Biochemist: What surface does the binder cover on this DUF3991 domain-containing protein from Bacillota?

The target is: SFVEAVETLMGKTAVMPSVTVKPKQKTEPKILLLPDKSASTDKITEYLFGRGIDYAIIQYCINKGLIFESLRYHNLVCVGFDEKNIPRYASYRATNDRRVLGDCSGSDKHYSFRIADSDSGTVHLFECAIDLLSYATLEKMAGRDWRKDNLVSLAGVYLPKERIEDSTTPAALV

The starting minibinder, 64 residues long, is: NAEELIDKAIEILRKLGYSDDNDATLEFSDSDEEEDDEYDFSKLSGDEKLKLFEKRIKRLKIKV

This is the structural model for those sequences.
């Protein structure tokens, strides 16, 4: 139902501090299972750079723990943090010819990958982390502050191509 | 305050036809047109990269 969809999208499993009543069946907290982290970030850096992402932005993400390289398969792991800076979401993607993509077990899609610590009232939504980082790269190339606004990738919500093309209506969406 | 912004963004997306667009096939963006994904962006000029990125990035801007 609409209510259930909203609750799922918003991560209703999060406990509200002032609420002590559980009106229905309790929801068990999900435990996020992250792959082991490689000491190297060479594969993810090469991958993102080859996709055109700015090197300084790649390093920013690595230094903040927003992305890391998985130990076993050298996947790009993109991490989403909650407001207490605890990882609650992670996606993984192959850095080679393999077509691997998914969410790490226990991910809460409400906390999808984001770079959203700006005081701006503007949010830019993207279908994936790579689109987000691509946009940040374009802003930096244009000489603008790529940290000016809030950047959020969506998890489990996709924009149809036909809808985007059909919205030749002016940029009224934003 | 990112969670408030995300909540508003999702709400706007639903009002713009998220439930109405469920009749349309949603495409998984990682399986995009192979032609576009095959370019090595590190070899493109700044102008070429700009044009390709602007055409390929699906972005929705929300002002609160």
């Amino acid at each position: 139902s609409f209510v259930e969809a909203v609750e799922t999208l918003m991560g209703k499993t999060a406990v509200m501090p002032s609420v002590t009543v559980k009106p229905k069946q309790k929801t068990e907290p999900k435990i996020l299972l992250l792959p082991d982290k490689s000491a190297s970030t060479d594969k993810i850096t090469e991958y993102l750079f080859g996709r055109g992402i700015d090197y300084a932005i790649i390093q920013y993400c690595i230094n903040k723990g927003l992305i890391f390289e998985s130990l076993r398969y050298h996947n790009l792991v993109c991490v989403g943090f909650d407001e207490k800076n605890i990882p609650r979401y992670a996606s993984y993607r192959a850095t080679n010819d393999r077509r691997v993509l998914g969410d790490c077990s226990g991910s809460d899609k409400h906390y999808s990958f984001r770079i959203a610590d700006s005081d701006s009232g503007t949010v830019h939504l993207f279908e994936c982390a790579i689109d987000l980082l691509s946009y940040a790269t374009l802003e930096k190339m244009a000489g603008r502050d790529w940290r000016k606004d809030n950047l959020v990738s969506l998890a489990g919500v996709y924009l149809p191509k036909e809808r985007i093309e059909d919205s030749t209506t002016p940029a009224a969406l934003v | 305050n990112a969670e408030e912004l995300i909540d508003k963004a999702i709400e706007i997306l639903r009002k713009l036809g998220y439930s109405d667009d469920n009749d349309a096939t949603l495409e998984f963006s990682d399986s995009d047109e192979e032609e576009d994904d095959e370019y090595d962006f590190s070899k493109l000029s700044g102008d070429e990269k700009l044009k390709l990125f602007e055409k390929r990035i699906k972005r929705l801007k929300i002002k609160v």

Structural biologist: It covers a strand edge, the target's Thr122 to Phe126, along with helical surface around the target's Arg51 and Leu138. All structures and binding effects here are computed, and would need confirming by experiment.

Biochemist: Suppose K61R is present in the binder's strand. Is it a poorer binder?

Structural biologist: No, it is predicted to be about as good. Binder Lys61 rests against target Thr122 and His124. Arginine keeps the length and charge, but its placement is uncertain, and lysine stays.

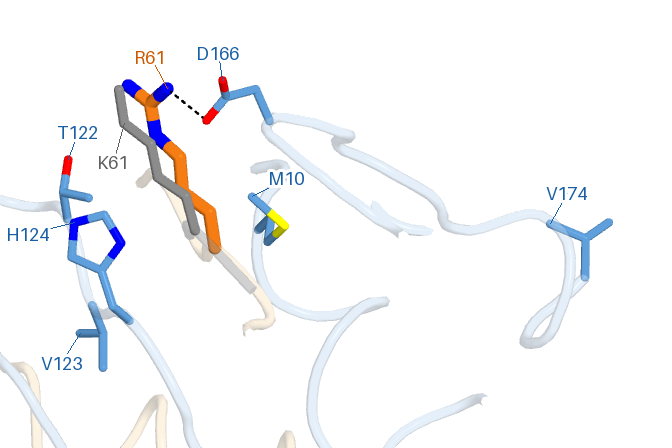
K61R near target Thr122 and His124, with the old side chain gray, the new one orange and target residues blue. These views use one predicted model apiece and draw its polar contacts as dashes; the discussion ignores those that don't recur across predictions.

Biochemist: Do A9Y and K58L together impair binding?

Structural biologist: Yes, in the prediction. Binder Ala9 grazes target Leu125, and binder Lys58 forms a salt bridge with target Glu127, which leucine cannot do. Tyrosine might also crowd the first helix, but without a reliable pose neither mutation can be singled out.

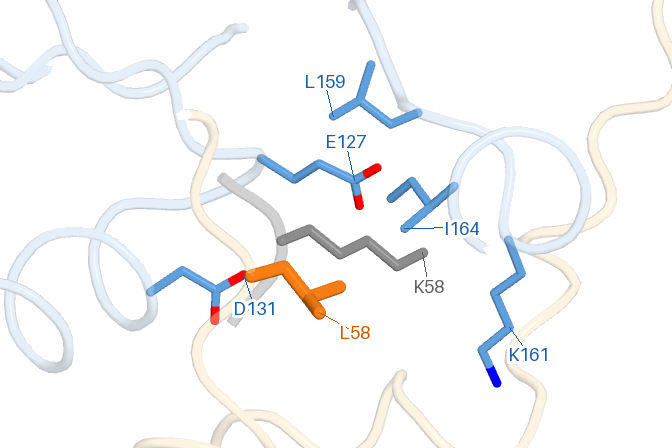
K58L overlaid on the earlier pose, near target Glu127 and Asp131.

Biochemist: Up, down or flat: binding after K61W?

Structural biologist: Down, as modelled, and the pose is unresolved. Since arginine is tolerated, the site over target Thr122 and His124 may prefer a flexible, positive side chain to a bulky ring.

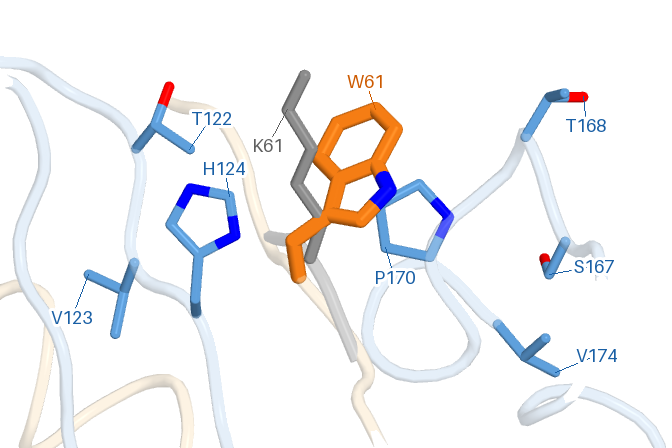
K61W beside target Thr122 and His124.

Biochemist: Suppose the binder carries L16I and E27V. Is it weaker?

Structural biologist: Yes, it is expected to be. Binder Leu16 only brushes target Leu173, and binder Glu27, in a loop, has no lasting partner. This candidate cannot be placed reliably, and the old contacts don't explain the decline.

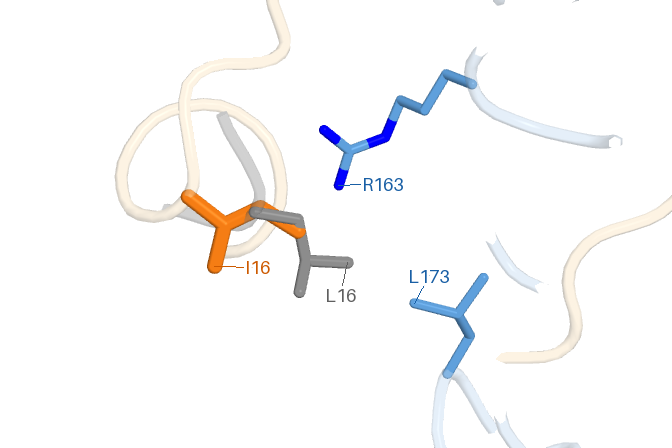
L16I overlaid on the earlier pose, near target Arg163 and Leu173.

Biochemist: Does F53L, in the third helix, impair binding?

Structural biologist: No, it improves predicted binding and enters the working design. Leucine keeps phenylalanine's contacts with target Gly52, Thr137 and Leu138, dropping Ser134. Binder Glu54 replaces binder Leu50 against target Leu138, and binder Asp36 pairs with target Arg51, though binder Phe28 leaves target Leu101. The smaller side chain may let the helix settle better.

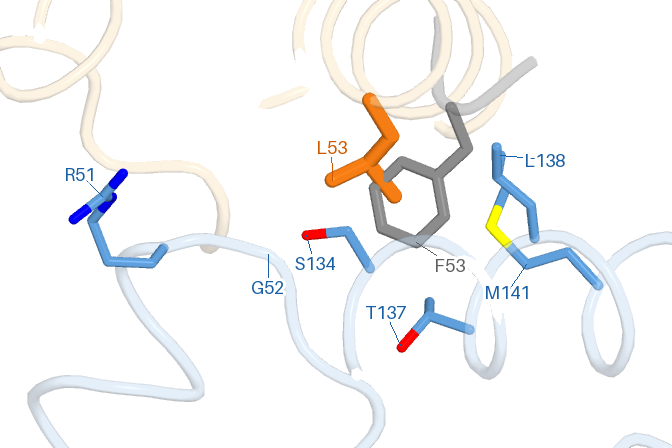
F53L among target Gly52, Ser134, Thr137 and Leu138.

Biochemist: Up, down or flat with D7S and S29T?

Structural biologist: Down, by computation. Binder Asp7 hydrogen-bonds to target His110, while binder Ser29 has no consistent contact. The shorter serine might miss the histidine, but the mutations come together and the new geometry is uncertain.

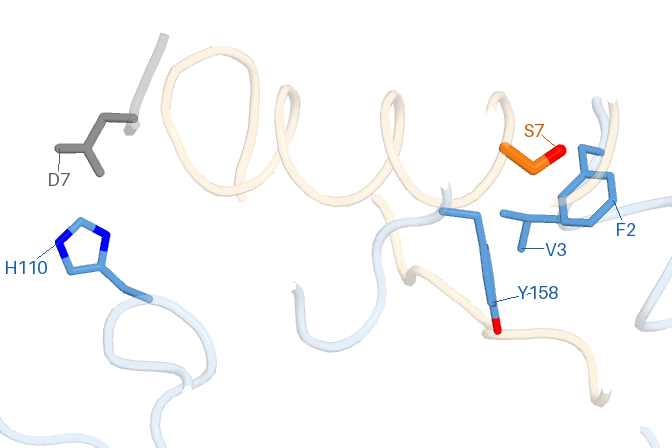
D7S overlaid on the earlier pose, near target His110.

Biochemist: Suppose L5Y and L60I are present. Does the binder suffer?

Structural biologist: No, it is predicted to be far better, and both carry forward. Binder Leu5 touches target Val123; tyrosine instead lies on the target's Asp119, Ser120 and Gly121 loop, which may suit a flat ring. The pose shifts, bringing binder Ala9 onto target Val123. Binder Ile60, a good strand former, retains leucine's backbone bond and packing with target Leu125 but loses target Leu159. Neither mutation can take sole credit.

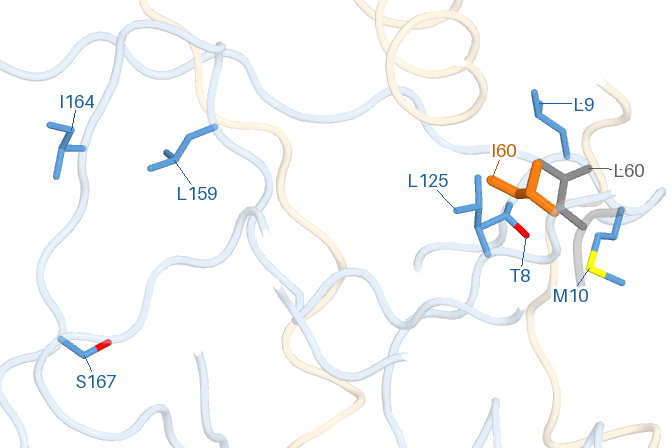
L60I near target Leu125 and Leu159.

Biochemist: Do A24L, L26F and D40S impair binding?

Structural biologist: Yes, severely in the prediction. All lie in binder loops: Ala24 has no regular partner, Leu26 skims target Val157 and Tyr158, and Asp40 skims target Gly50. No trustworthy pose emerges, and such light contacts don't account for the drop.

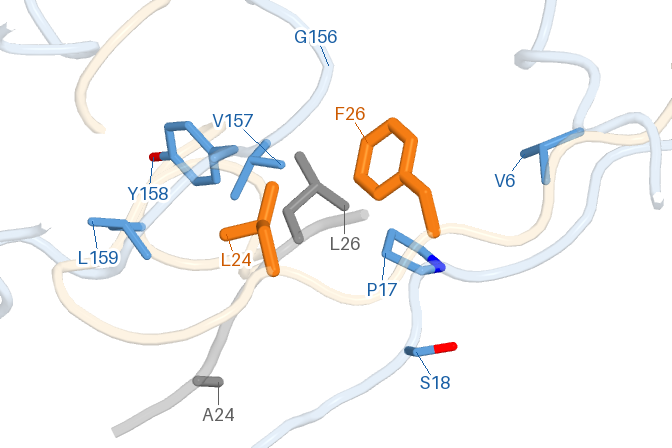
L26F and A24L overlaid on the earlier pose, near target Val157 and Tyr158.

Biochemist: Up, down or flat after D37E, in the second helix?

Structural biologist: Flat, as predicted, so it is not adopted. Binder Asp37 forms a salt bridge with target Arg51, which glutamate hardly reaches in a shifted pose. That bridge seems dispensable.

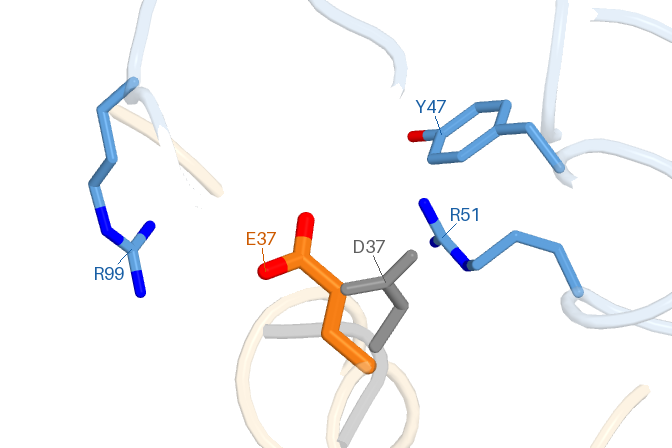
D37E near target Arg51.

Biochemist: Suppose I60V is present. Is the binder poorer?

Structural biologist: No, it is modelled as about equal, and isoleucine stays. Valine loses the side-chain packing on target Leu125 but preserves the backbone hydrogen bond, suggesting that strand pairing matters more here.

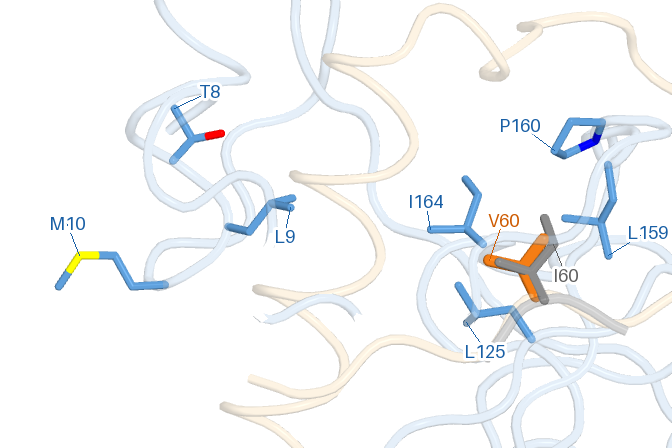
I60V beside target Leu125.

Biochemist: Does R14Q impair binding?

Structural biologist: No, predicted binding is intact, though the pose moves. Neither side chain engages the target steadily from this first-helix position, and the working design is unchanged.

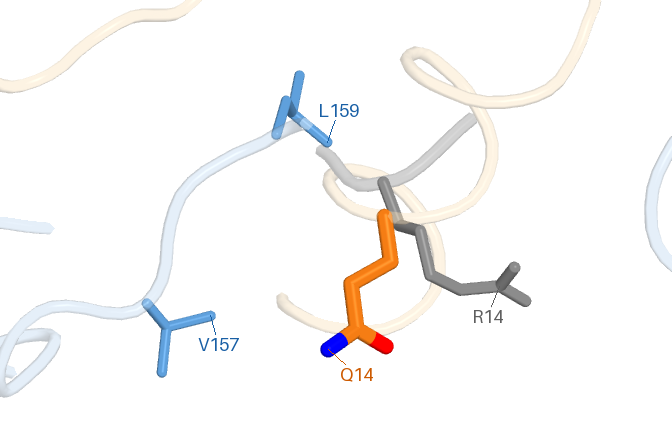
R14Q near target Val157 and Leu159, with the old binder overlaid on the new pose.

Biochemist: Up, down or flat with L13I and L16Y?

Structural biologist: Flat, by computation. Binder residue 13 trades target Leu154 for Leu125, and binder Tyr16 reaches target Pro170 where leucine has no stable contact. The rearrangement brings no clear benefit, so neither is kept.

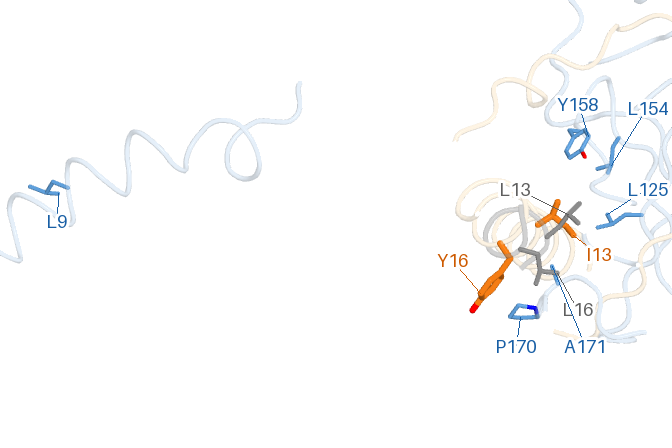
L13I and L16Y near target Leu125, Leu154 and Pro170.

Biochemist: Suppose we have E3Y, I10L and L50K. Is this candidate weaker?

Structural biologist: No, it is predicted to be stronger and becomes the working design. Binder Glu3 pairs with target Arg114 but sits against the like-charged target Glu83. Tyrosine removes that likely repulsion, hydrogen-bonds to the backbone of target Phe81 and Asp82, and nestles among target Glu83, Tyr111 and Arg114. Binder Leu10 and Lys50 press on target Leu125 and Leu138 respectively, which their predecessors only graze. The pose shifts, and binder Asp37 loses its salt bridge. Each mutation's share is unknown.

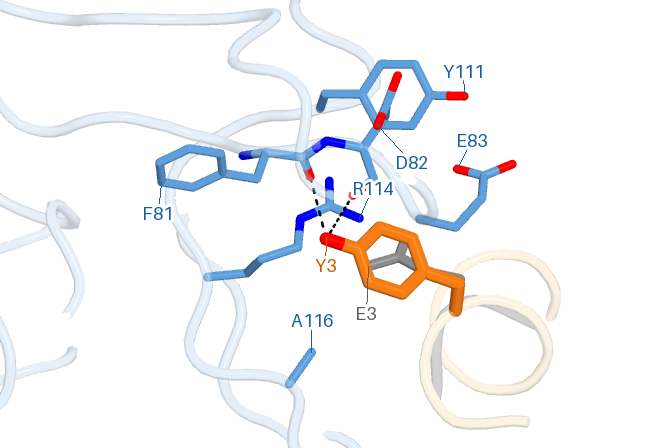
E3Y among target Phe81, Asp82, Glu83, Tyr111 and Arg114.

Biochemist: Do A2P, R14E and D37E impair binding?

Structural biologist: No, expected binding holds level, and none is retained. Binder Pro2 adds target Asp117 to alanine's contact with target Ala116, while binder residue 14 stays unengaged. Binder Glu37 now meets target Arg51, but binder Asp36 loses its bridge there, perhaps offsetting any gain.

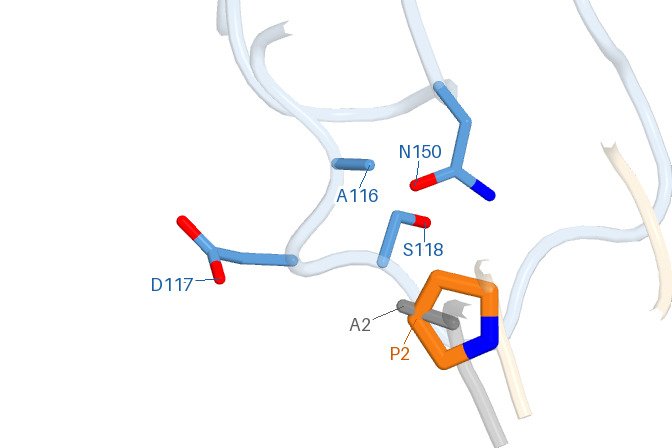
A2P beside target Ala116 and Asp117.

Biochemist: Up, down or flat for D37E with V64L?

Structural biologist: Flat in the prediction, so the working design stands. Binder residue 37 has no steady partner either way. At the binder's end, leucine keeps valine's packing and backbone bond with target Gly121, so the extra bulk apparently adds little.

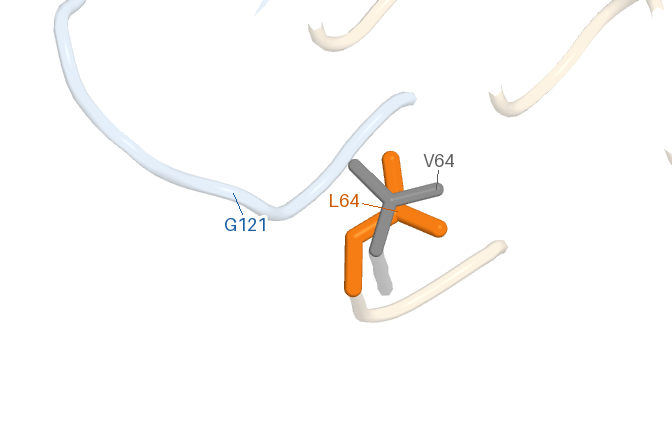
V64L beside target Gly121, with the old binder overlaid on the new pose.

Biochemist: Suppose L10N, D20N and I62V are present. Is the binder poorer?

Structural biologist: Yes, far poorer as modelled. Binder Asn10 abandons leucine's packing on target Leu125, and binder residue 20 swaps a glancing contact with target Tyr158 for one with Lys109. Binder Val62 still pairs with target Val123 and touches target Leu125. As the pose shifts, binder Ala2, Tyr3 and Tyr5 lose their respective contacts with target Ala116, Phe81 and Asp119. A polar residue at position 10 plausibly unseats the first helix, though that mutation is not isolated.

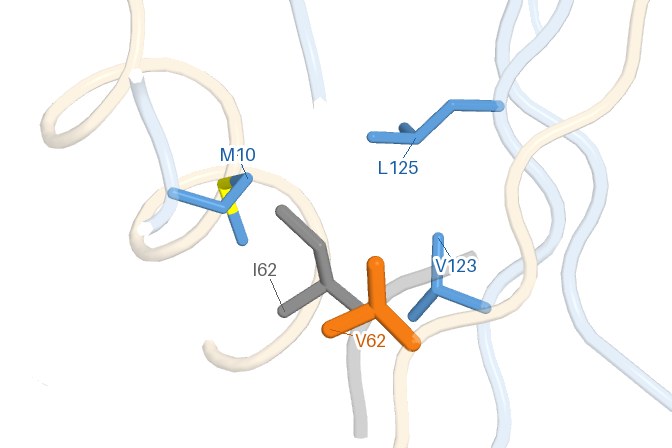
I62V near target Met10, Val123 and Leu125, with the old binder overlaid on the new pose.

Biochemist: Which design is best overall?

Structural biologist: The one carrying E3Y, L5Y, I10L, L50K, F53L and L60I. Its interface is confidently modelled, and it is predicted to bind far better than the start.

Its sequence is: NAYEYIDKALEILRKLGYSDDNDATLEFSDSDEEEDDEYDFSKLSGDEKKKLLEKRIKRIKIKV

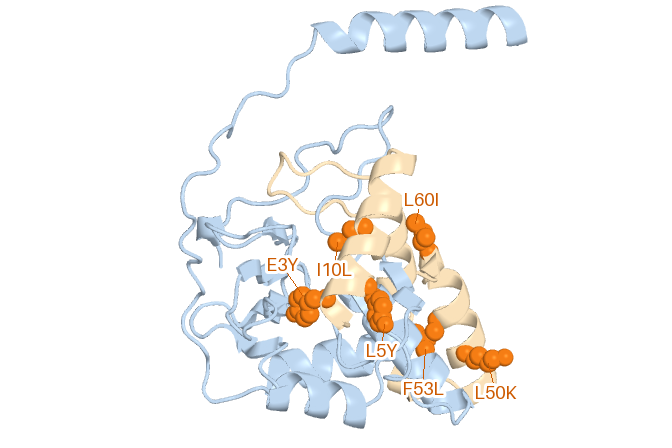
The final complex, with the target pale blue, the binder pale orange and side chains differing from the start as orange spheres.

Biochemist: So what does this target want from a binder?

Structural biologist: The predictions favor a strand whose residues 60, 62 and 64 pair through their backbones with target Leu125, Val123 and Gly121, with isoleucine or valine at binder position 60 and lysine or arginine at 61. On the binder's first helix, they favor tyrosines at 3 and 5, facing the target's Phe81 and Asp119 regions, and leucine at 10 against target Leu125, although each arrives with other mutations. On the third helix, leucine beats phenylalanine at 53, over target Thr137 and Leu138.

They argue against tryptophan at binder position 61. More tentatively, they discourage a polar residue at 10, the combined loop changes at 24, 26 and 40, and giving up binder Asp7's hydrogen bond to target His110 or binder Lys58's salt bridge to target Glu127.